Side-chain preferences of a minibinder against an archaeal 5'-deoxynucleotidase

A phenylalanine stands out as the only aromatic residue at this site on an archaeal 5'-deoxynucleotidase, amid lysines and a loop bearing two isoleucines. A 72-residue minibinder meets the site with two helices. All structures and outcomes here are computed, and none has been checked by experiment.

Target sequence: MKGMVKFLQQANKLKILKRAGWVKLNIENPESVADHTYRTAMMAIVLCPPELDKGKVLKMAIIHDLAETVVGDIITNHNDTPKFKKAKHEKEKRAMRDIVKDLDKETAHELISVWDEFEEQKTGEARFAKELDKLEMVFQAFEYEKKPDESFDSFWESTKAMVKHPKLVELLNELREQR

Starting binder: SERRALILDPMFDTGEAFRDAKAAAREDGDEEELRALEEQLDQVIEEASAFGRANGIDDDKIDAFVEYSRSD

This is the structural model for those sequences.
Amino acid sequence: MKGMVKFLQQANKLKILKRAGWVKLNIENPESVADHTYRTAMMAIVLCPPELDKGKVLKMAIIHDLAETVVGDIITNHNDTPKFKKAKHEKEKRAMRDIVKDLDKETAHELISVWDEFEEQKTGEARFAKELDKLEMVFQAFEYEKKPDESFDSFWESTKAMVKHPKLVELLNELREQR
Amino acid sequence: SERRALILDPMFDTGEAFRDAKAAAREDGDEEELRALEEQLDQVIEEASAFGRANGIDDDKIDAFVEYSRSD
Repeated sequence: MKGMVKFLQQANKLKILKRAGWVKLNIENPESVADHTYRTAMMAIVLCPPELDKGKVLKMAIIHDLAETVVGDIITNHNDTPKFKKAKHEKEKRAMRDIVKDLDKETAHELISVWDEFEEQKTGEARFAKELDKLEMVFQAFEYEKKPDESFDSFWESTKAMVKHPKLVELLNELREQR
Repeated sequence: SERRALILDPMFDTGEAFRDAKAAAREDGDEEELRALEEQLDQVIEEASAFGRANGIDDDKIDAFVEYSRSD
């Protein structure tokens, strides 16, 4: 049980860690990573289509940012070179192994397996979870923006480019109408 | 101490990952990737610094990170 206490204390750090993406926009008290994770998980519950494994999508939503308690919420750019992406990914993978190392082997293996599947972006569940992640971000951007502000446009455009599932596209379009 | 592990260490780890990528590109003789990495440096510094500022890291520590990241 000492290893479980350590793990849960590590997970708590997501509640302290502020989302870096909002700092350029002068958001005075930006959400934590845990705040983001909570709504992404809620979206997994209410939006997951029947052909996908809802339990897996939910697990991905909850754990996908856990490595940020070690590597930080430092924004990844699509322009990052292959070698830089590889170096960052290796640090994230090491972080995940360290976070779970004191858990029982079955639980640790499950968390790593779900995290790896999310990172690989090859399954329907992983792709859907990533789309929820982007969609949650744009909902938060909408709420911070309050009225149309071009400094928020990049969040809307990146989410539009990423979100493919017809149900999520419909939801994004509905939110956009309210902008 | 706890802020160091949670905030500063990830900033410096990002700088280290960037320097590791440069070293790997040099070893491979990949001049195209080396040029791309040099062009990317300012953005890497900006993203990691934004993380630090969002989490309360003061300017003198941001400056130390920038100096580390720009050094060979």

Mutated residues belong to the binder, and the partners they touch belong to the target. Each mutant is built on and compared with the incumbent, the best design so far.

1. Phe18Tyr + Gln40Lys + Ala50Met. Phe18 rests on target Phe84, Gln40 hydrogen-bonds to Asp80, and Ala50 grazes Ala20 and Val23. The mutant is predicted to bind less strongly and is dropped. It has no reliable modelled placement, so the cause is unclear.

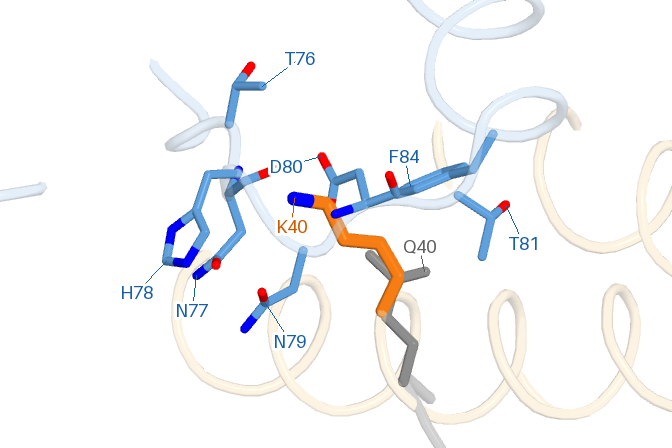
Gln40Lys laid onto the earlier pose near target Asp80 and Phe84, with the old side chain gray, the new one orange and target residues blue. The close-ups each come from a single predicted structure, whose polar contacts are dashed; only those that persist from model to model count as bonds in the text.

2. Pro10Ser + Ala17Val + Glu47Leu. Pro10 lies against target Val70, Val71 and Gly72, Ala17 against Phe84, Ala87 and Lys91, and Glu47 against Ile75. The predicted grip is tighter, and all three mutations carry forward. Ser10 hydrogen-bonds to the Asp73 backbone, Val17 additionally reaches Lys88, and Leu47 meets Lys24. Binder Asp13 also gains a salt bridge to Lys91. Fuller packing and new polar contacts may both contribute.

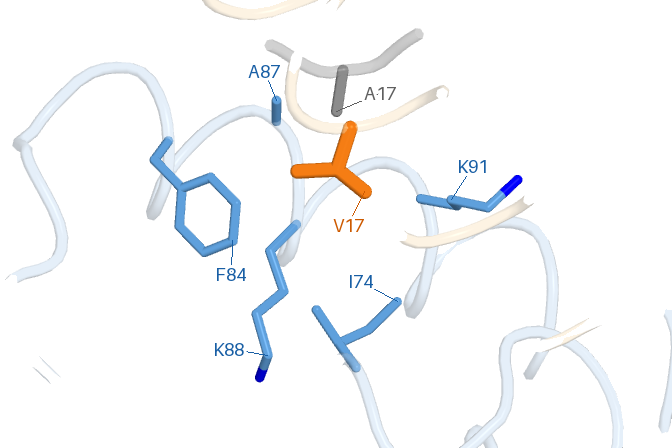
Ala17Val among target Phe84, Ala87, Lys88 and Lys91.

3. Ala25Arg + Gln40His + Leu47Met. The original residues touch target Lys83, Asp80 and Lys24, respectively. Predicted binding suffers greatly, and the incumbent stays. No dependable complex emerges, though an arginine beside Lys83 could bring charge repulsion.

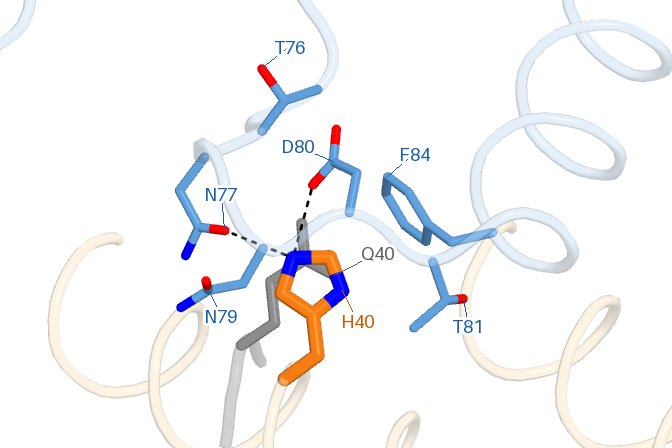
Gln40His near target Thr76, Asp80 and Phe84.

4. Arg3Glu + Thr14Leu + Gln40Met. Arg3 touches target Ile16, Thr14 packs against Ile75 and bonds to its backbone, and Gln40 bonds to Asp80. This mutant is predicted to bind more strongly and becomes the incumbent. Glu3 keeps Ile16, Leu14 reaches Val71 and Phe84, and Met40 lies against Asp80 and Phe84. Nonpolar cover around the ring plausibly outweighs the lost hydrogen bonds.

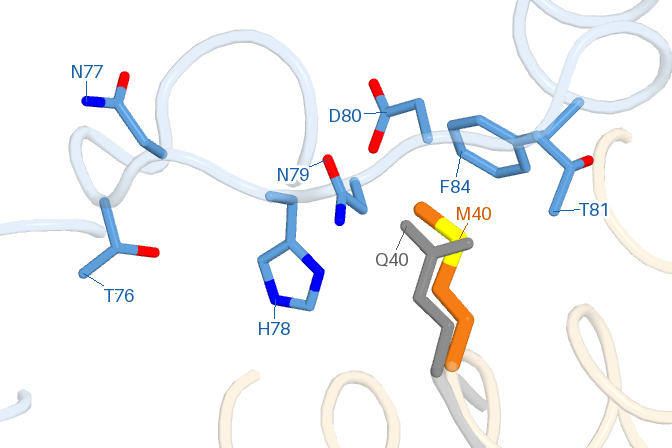
Gln40Met beside target Asp80 and Phe84.

5. Asp13Phe + Glu16Tyr + Leu37Met. Both acids form salt bridges with target Lys91, while Leu37 touches Thr81 and Phe84. The modelled grip is far looser, and the mutant is discarded. Its placement is uncertain, but stripping Lys91 of both charged partners is a likely cost.

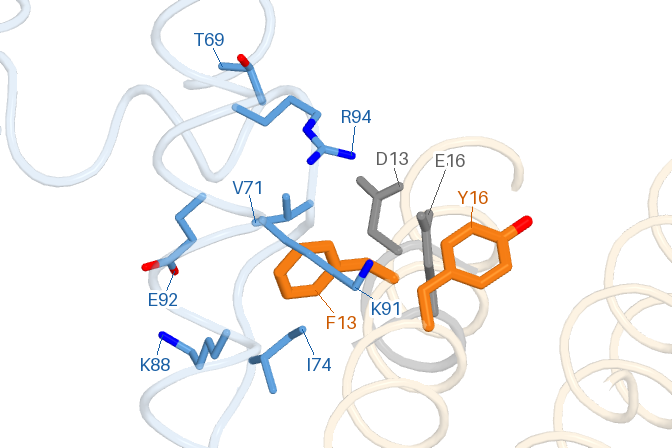
Asp13Phe + Glu16Tyr around target Val71 and Lys91.

6. Ala25Arg + Leu37Asp + Ala54Met. Ala25 contacts target Lys83, Leu37 contacts Thr81 and Phe84, and Ala54 brushes Val23. Binding is expected to suffer badly, so nothing is kept. The model finds no convincing arrangement. Arg25 is again suspect, as is a carboxylate against Phe84.

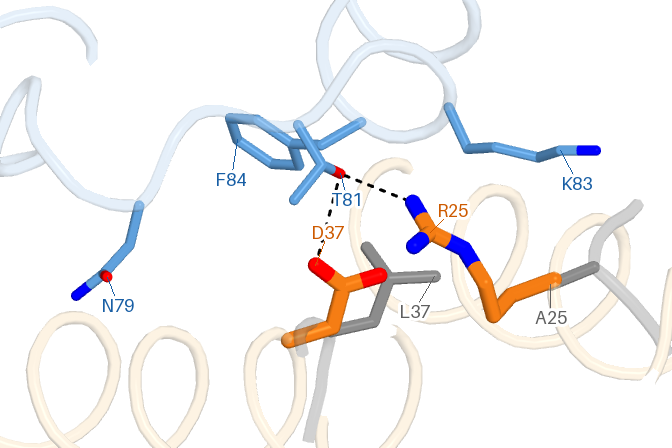
Leu37Asp + Ala25Arg near target Thr81, Lys83 and Phe84.

7. Glu2Arg + Asp13Lys + Ala24Gly. Glu2 touches target Ile16, Asp13 pairs with Lys91, and Ala24 rests on Lys83. The mutant is expected to bind much less strongly and is set aside. Arg2 and Gly24 keep only glancing contacts, and binder Asp30 loses its bridge to Lys83. The new Lys13 lies against Val70 and Lys91, likely exchanging attraction for repulsion.

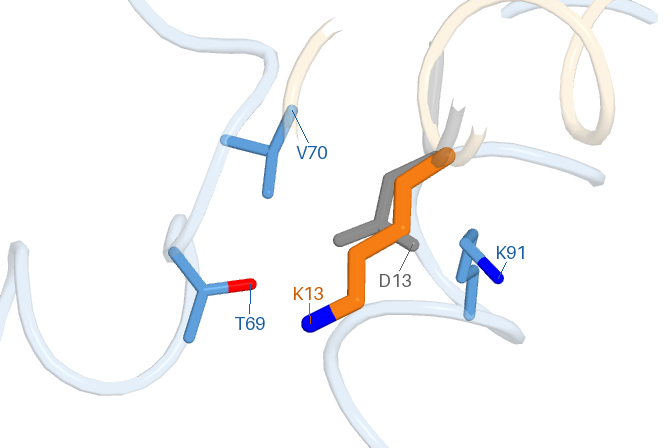
Asp13Lys beside target Val70 and Lys91.

8. Asp13Asn + Ala24Met + Ala54Arg. Asp13 bridges to target Lys91, Ala24 touches Lys83, and Ala54 skims Val23. The computed grip tightens, and this mutant takes over as incumbent. Asn13 hydrogen-bonds to Lys91 and the backbone of Val70 and Val71, plausibly because an amide can donate as well as accept. Met24 spans Lys83, Lys86 and Ala87, Arg54 bonds to Asn26, and binder Glu3 gains a bridge to Lys18. The credit cannot be divided among them.

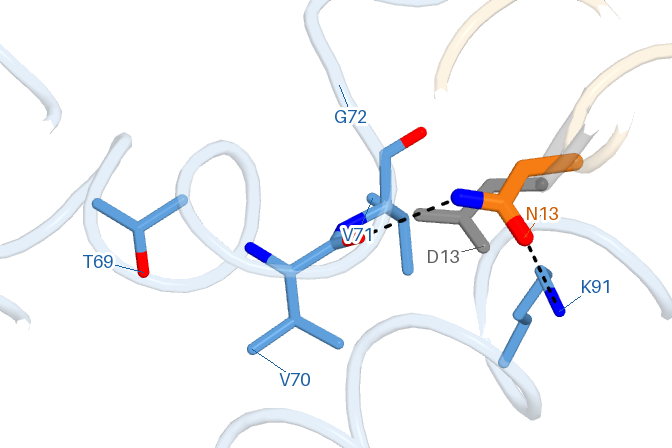
Asp13Asn with target Val70, Val71 and Lys91.

9. Glu16Trp + Met24Tyr + Val44Ile. Glu16 pairs with target Lys91, Met24 covers Lys83, Lys86 and Ala87, and Val44 touches Ile75. Predicted binding suffers, and the incumbent stands. Tyr24 adds a hydrogen bond to Glu90 and Ile44 adds Thr76, but Trp16 merely leans on Lys91. The lost salt bridge may outweigh those gains.

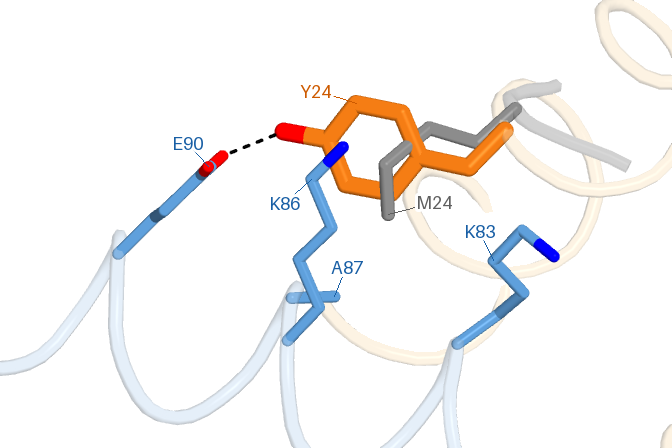
Met24Tyr near target Lys83, Lys86, Ala87 and Glu90.

10. Glu3Ile + Leu6Tyr + Glu33Asp. Glu3 bridges to target Lys18, Leu6 packs against Lys13 and Ile16, and Glu33 bonds to Thr81 and both the backbone and charged tip of Lys83. The mutant is predicted to bind far more weakly and is dropped. No trustworthy pose results, although aspartate may be too short for the network at position 33.

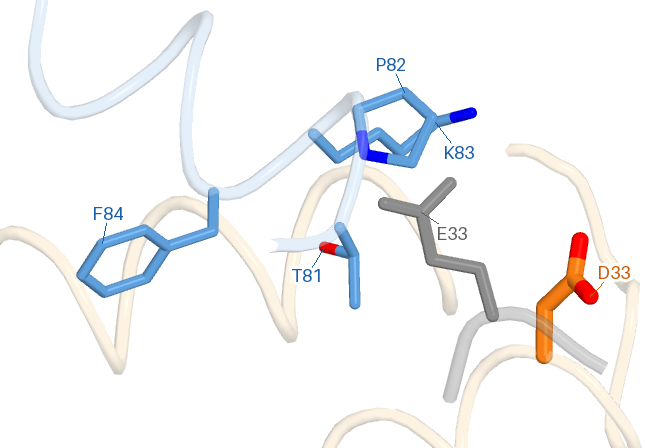
Glu33Asp laid onto the earlier pose, beside target Thr81 and Lys83.

11. Leu37Tyr + Met40Asn + Leu47Tyr. Leu37 touches target Thr81, Met40 spans Thr76, Asp80 and Phe84, and Leu47 meets Lys24 and Ile75. The predicted grip is much looser, and none is retained. Tyr37 bonds to Thr81 while binder Glu33 loses that partner, and neither Asn40 nor Tyr47 holds a steady contact. The second helix seems to forfeit important nonpolar packing.

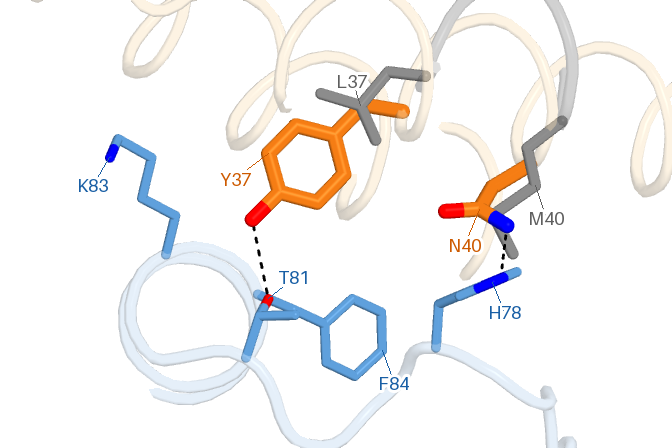
Met40Asn + Leu37Tyr near target Thr81, Lys83 and Phe84, with the old binder laid onto the new pose.

12. Met40Trp + Leu47Phe + Arg54Gln. Met40 covers target Thr76, Asp80 and Phe84, Leu47 touches Lys24 and Ile75, and Arg54 bonds to Asn26. Modelled binding suffers, leaving the incumbent in place. Trp40 trades Thr76 for Asn77 and Phe47 adds Val23, but Gln54 finds no lasting partner. Losing that bond and the bridge from binder Glu3 to Lys18 may explain the decline.

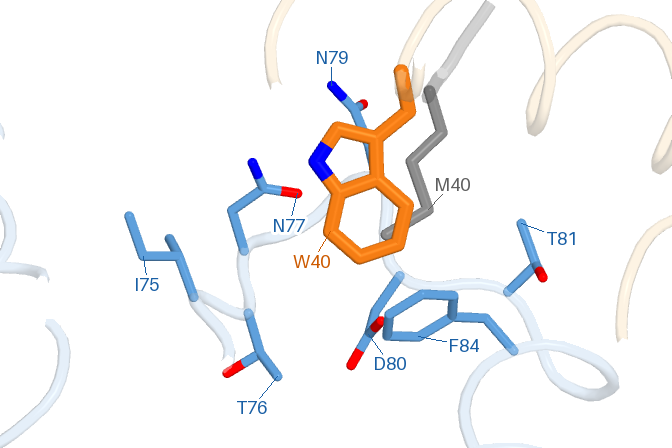
Met40Trp among target Asn77, Asp80 and Phe84.

13. Met40Lys + Leu47Asp + Arg54Asn. The incumbent's side chains here reach target Thr76, Asp80 and Phe84, then Lys24 and Ile75, then Asn26. The mutant is computed to bind much less strongly and is rejected. Lys40 bridges to Asp80 and Asp47 to Lys24, while Asn54 hardly reaches Asn26. The new charge pairs apparently cannot replace packing against Phe84 and Ile75.

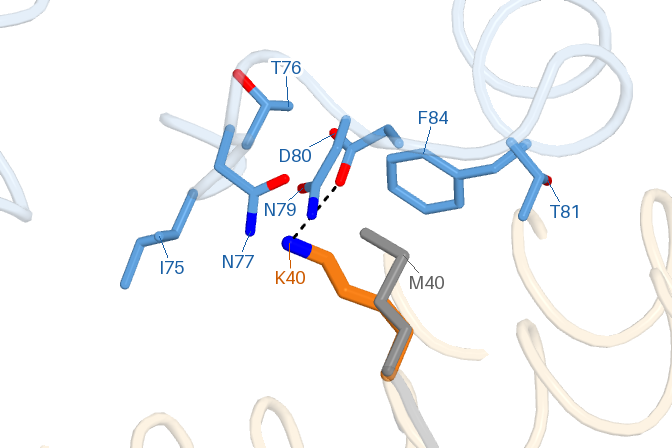
Met40Lys near target Asp80 and Phe84.

14. Glu3Asp + Ala21Glu + Phe51Leu. Glu3 contacts target Ile16 and Lys18, Ala21 sits against Lys83 and Phe84, and Phe51 covers Val23 and Ile75. The expected grip is far looser, so the incumbent remains. With no credible pose, crowding at position 21 and thinner cover at 51 are only possibilities.

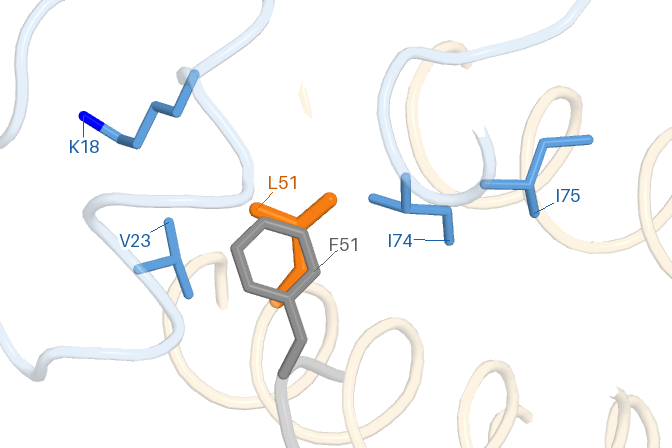
Phe51Leu near target Val23 and Ile75.

15. Ala21Phe + Met40Phe + Arg54Gly. Ala21 and Met40 both touch target Phe84, and Arg54 bonds to Asn26. Computed binding suffers severely, and the mutant is abandoned. It settles into no clear position, perhaps because two added rings overfill the space around Phe84.

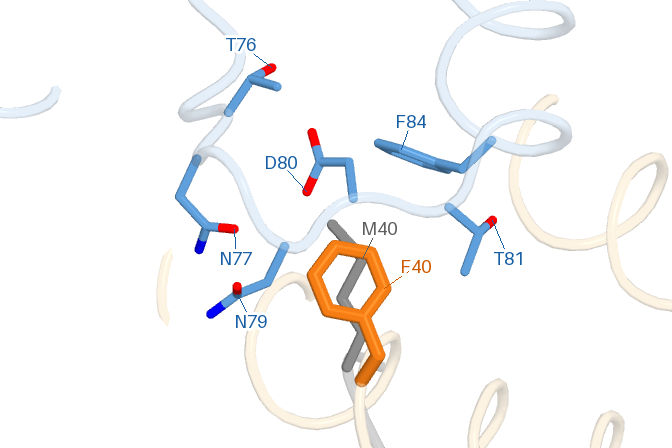
Met40Phe near target Thr76, Asp80 and Phe84.

16. Phe18Pro + Ala21Trp + Val44Thr. Phe18 and Ala21 flank target Phe84, while Val44 touches Ile75. The mutant is predicted to bind far less strongly and is not kept. Its pose is unresolved, but proline could disrupt the first helix, and tryptophan may not fit where alanine does.

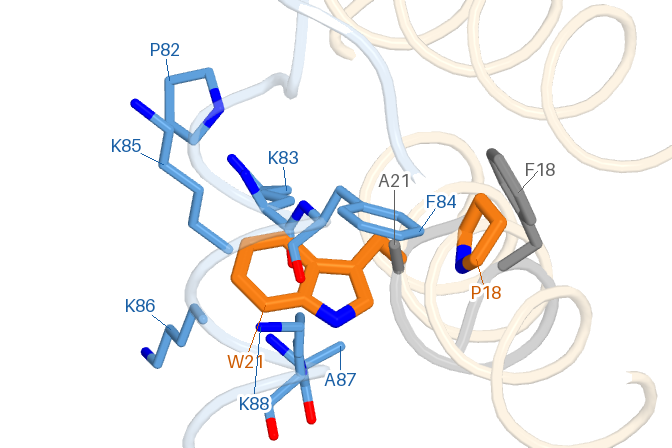
Ala21Trp + Phe18Pro laid onto the earlier pose, around target Lys83 and Phe84.

17. Leu14Tyr + Asp20Phe + Arg54Val. Leu14 packs against target Ile74 and Phe84, Asp20 grazes Ala87 and Arg94, and Arg54 bonds to Asn26. The predicted grip loosens sharply, and the incumbent holds. Tyr14 touches Asp73, Phe84 and Lys88 and bonds to the Ile75 backbone, Phe20 rests on Ala87, and Val54 has no stable partner. The added bulk may shift the first helix, since binder Glu3 loses its Lys18 bridge and Asn13 its Val71 backbone bond.

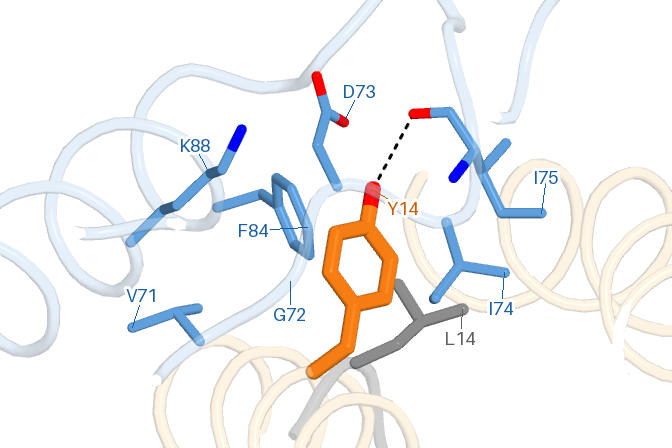
Leu14Tyr among target Asp73, Ile75, Phe84 and Lys88.

18. Leu14Val + Met24Trp + Glu33Leu. Leu14 touches target Ile74 and Phe84, Met24 covers Lys83, Lys86 and Ala87, and Glu33 ties Thr81 to Lys83. Predicted binding suffers heavily, and the mutations are dropped. No firm pose is available, though leucine cannot supply the polar bonds of Glu33.

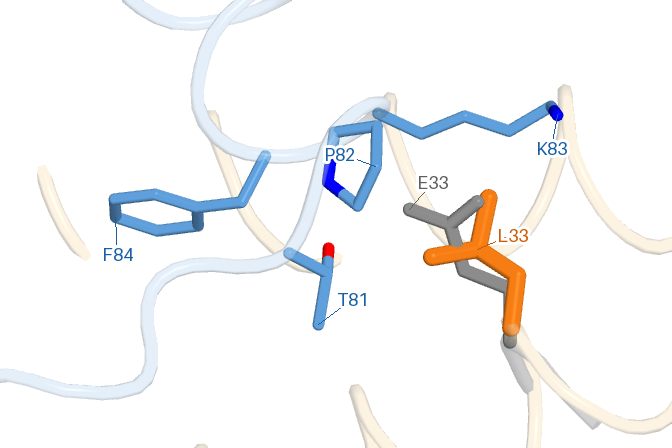
Glu33Leu laid onto the earlier pose, beside target Thr81 and Lys83.

The best design is mutant 8, which carries Arg3Glu + Pro10Ser + Asp13Asn + Thr14Leu + Ala17Val + Ala24Met + Gln40Met + Glu47Leu + Ala54Arg. Its interface is modelled with confidence, and it is predicted to bind far better than the start.

Final binder: SEERALILDSMFNLGEVFRDAKAMAREDGDEEELRALEEMLDQVIELASAFGRRNGIDDDKIDAFVEYSRSD

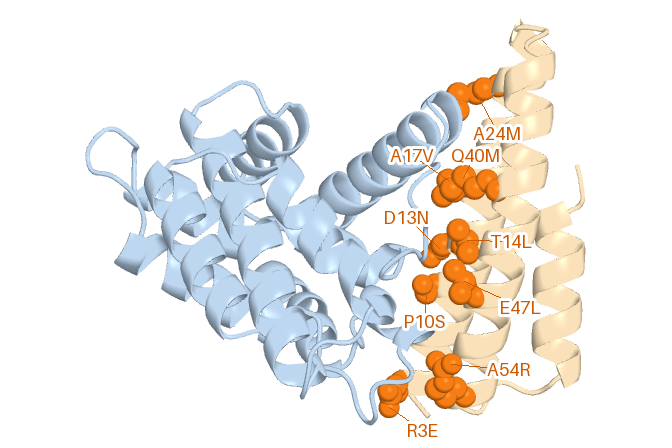
The whole final complex, with the target pale blue, the binder pale orange and side chains that differ from the start as orange spheres.

The predictions favor a snug nonpolar collar around target Phe84, formed by binder Leu14, Val17, Phe18, Ala21 and Met40, with Val44, Leu47 and Phe51 covering target Ile75. Around this core they favor acids facing the target's lysines: binder Glu3 for Lys18, Glu16 for Lys91, and Asp28, Asp30 and Glu33 for Lys83. Binder Asn13 suits the Val70 and Val71 backbone, Met24 lies along target Lys83 to Ala87, and Arg54 has the reach for target Asn26.

Since mutations always come in threes, each preference is an inference. The predictions argue against positive charge at binder positions 13 and 25, anything larger than alanine at 21, shortening Glu33 or removing its charge, and trading the packing at 40 and 47 for polar groups. Every mutant that introduces an aromatic ring is predicted to bind more weakly, even where the ring adds contacts.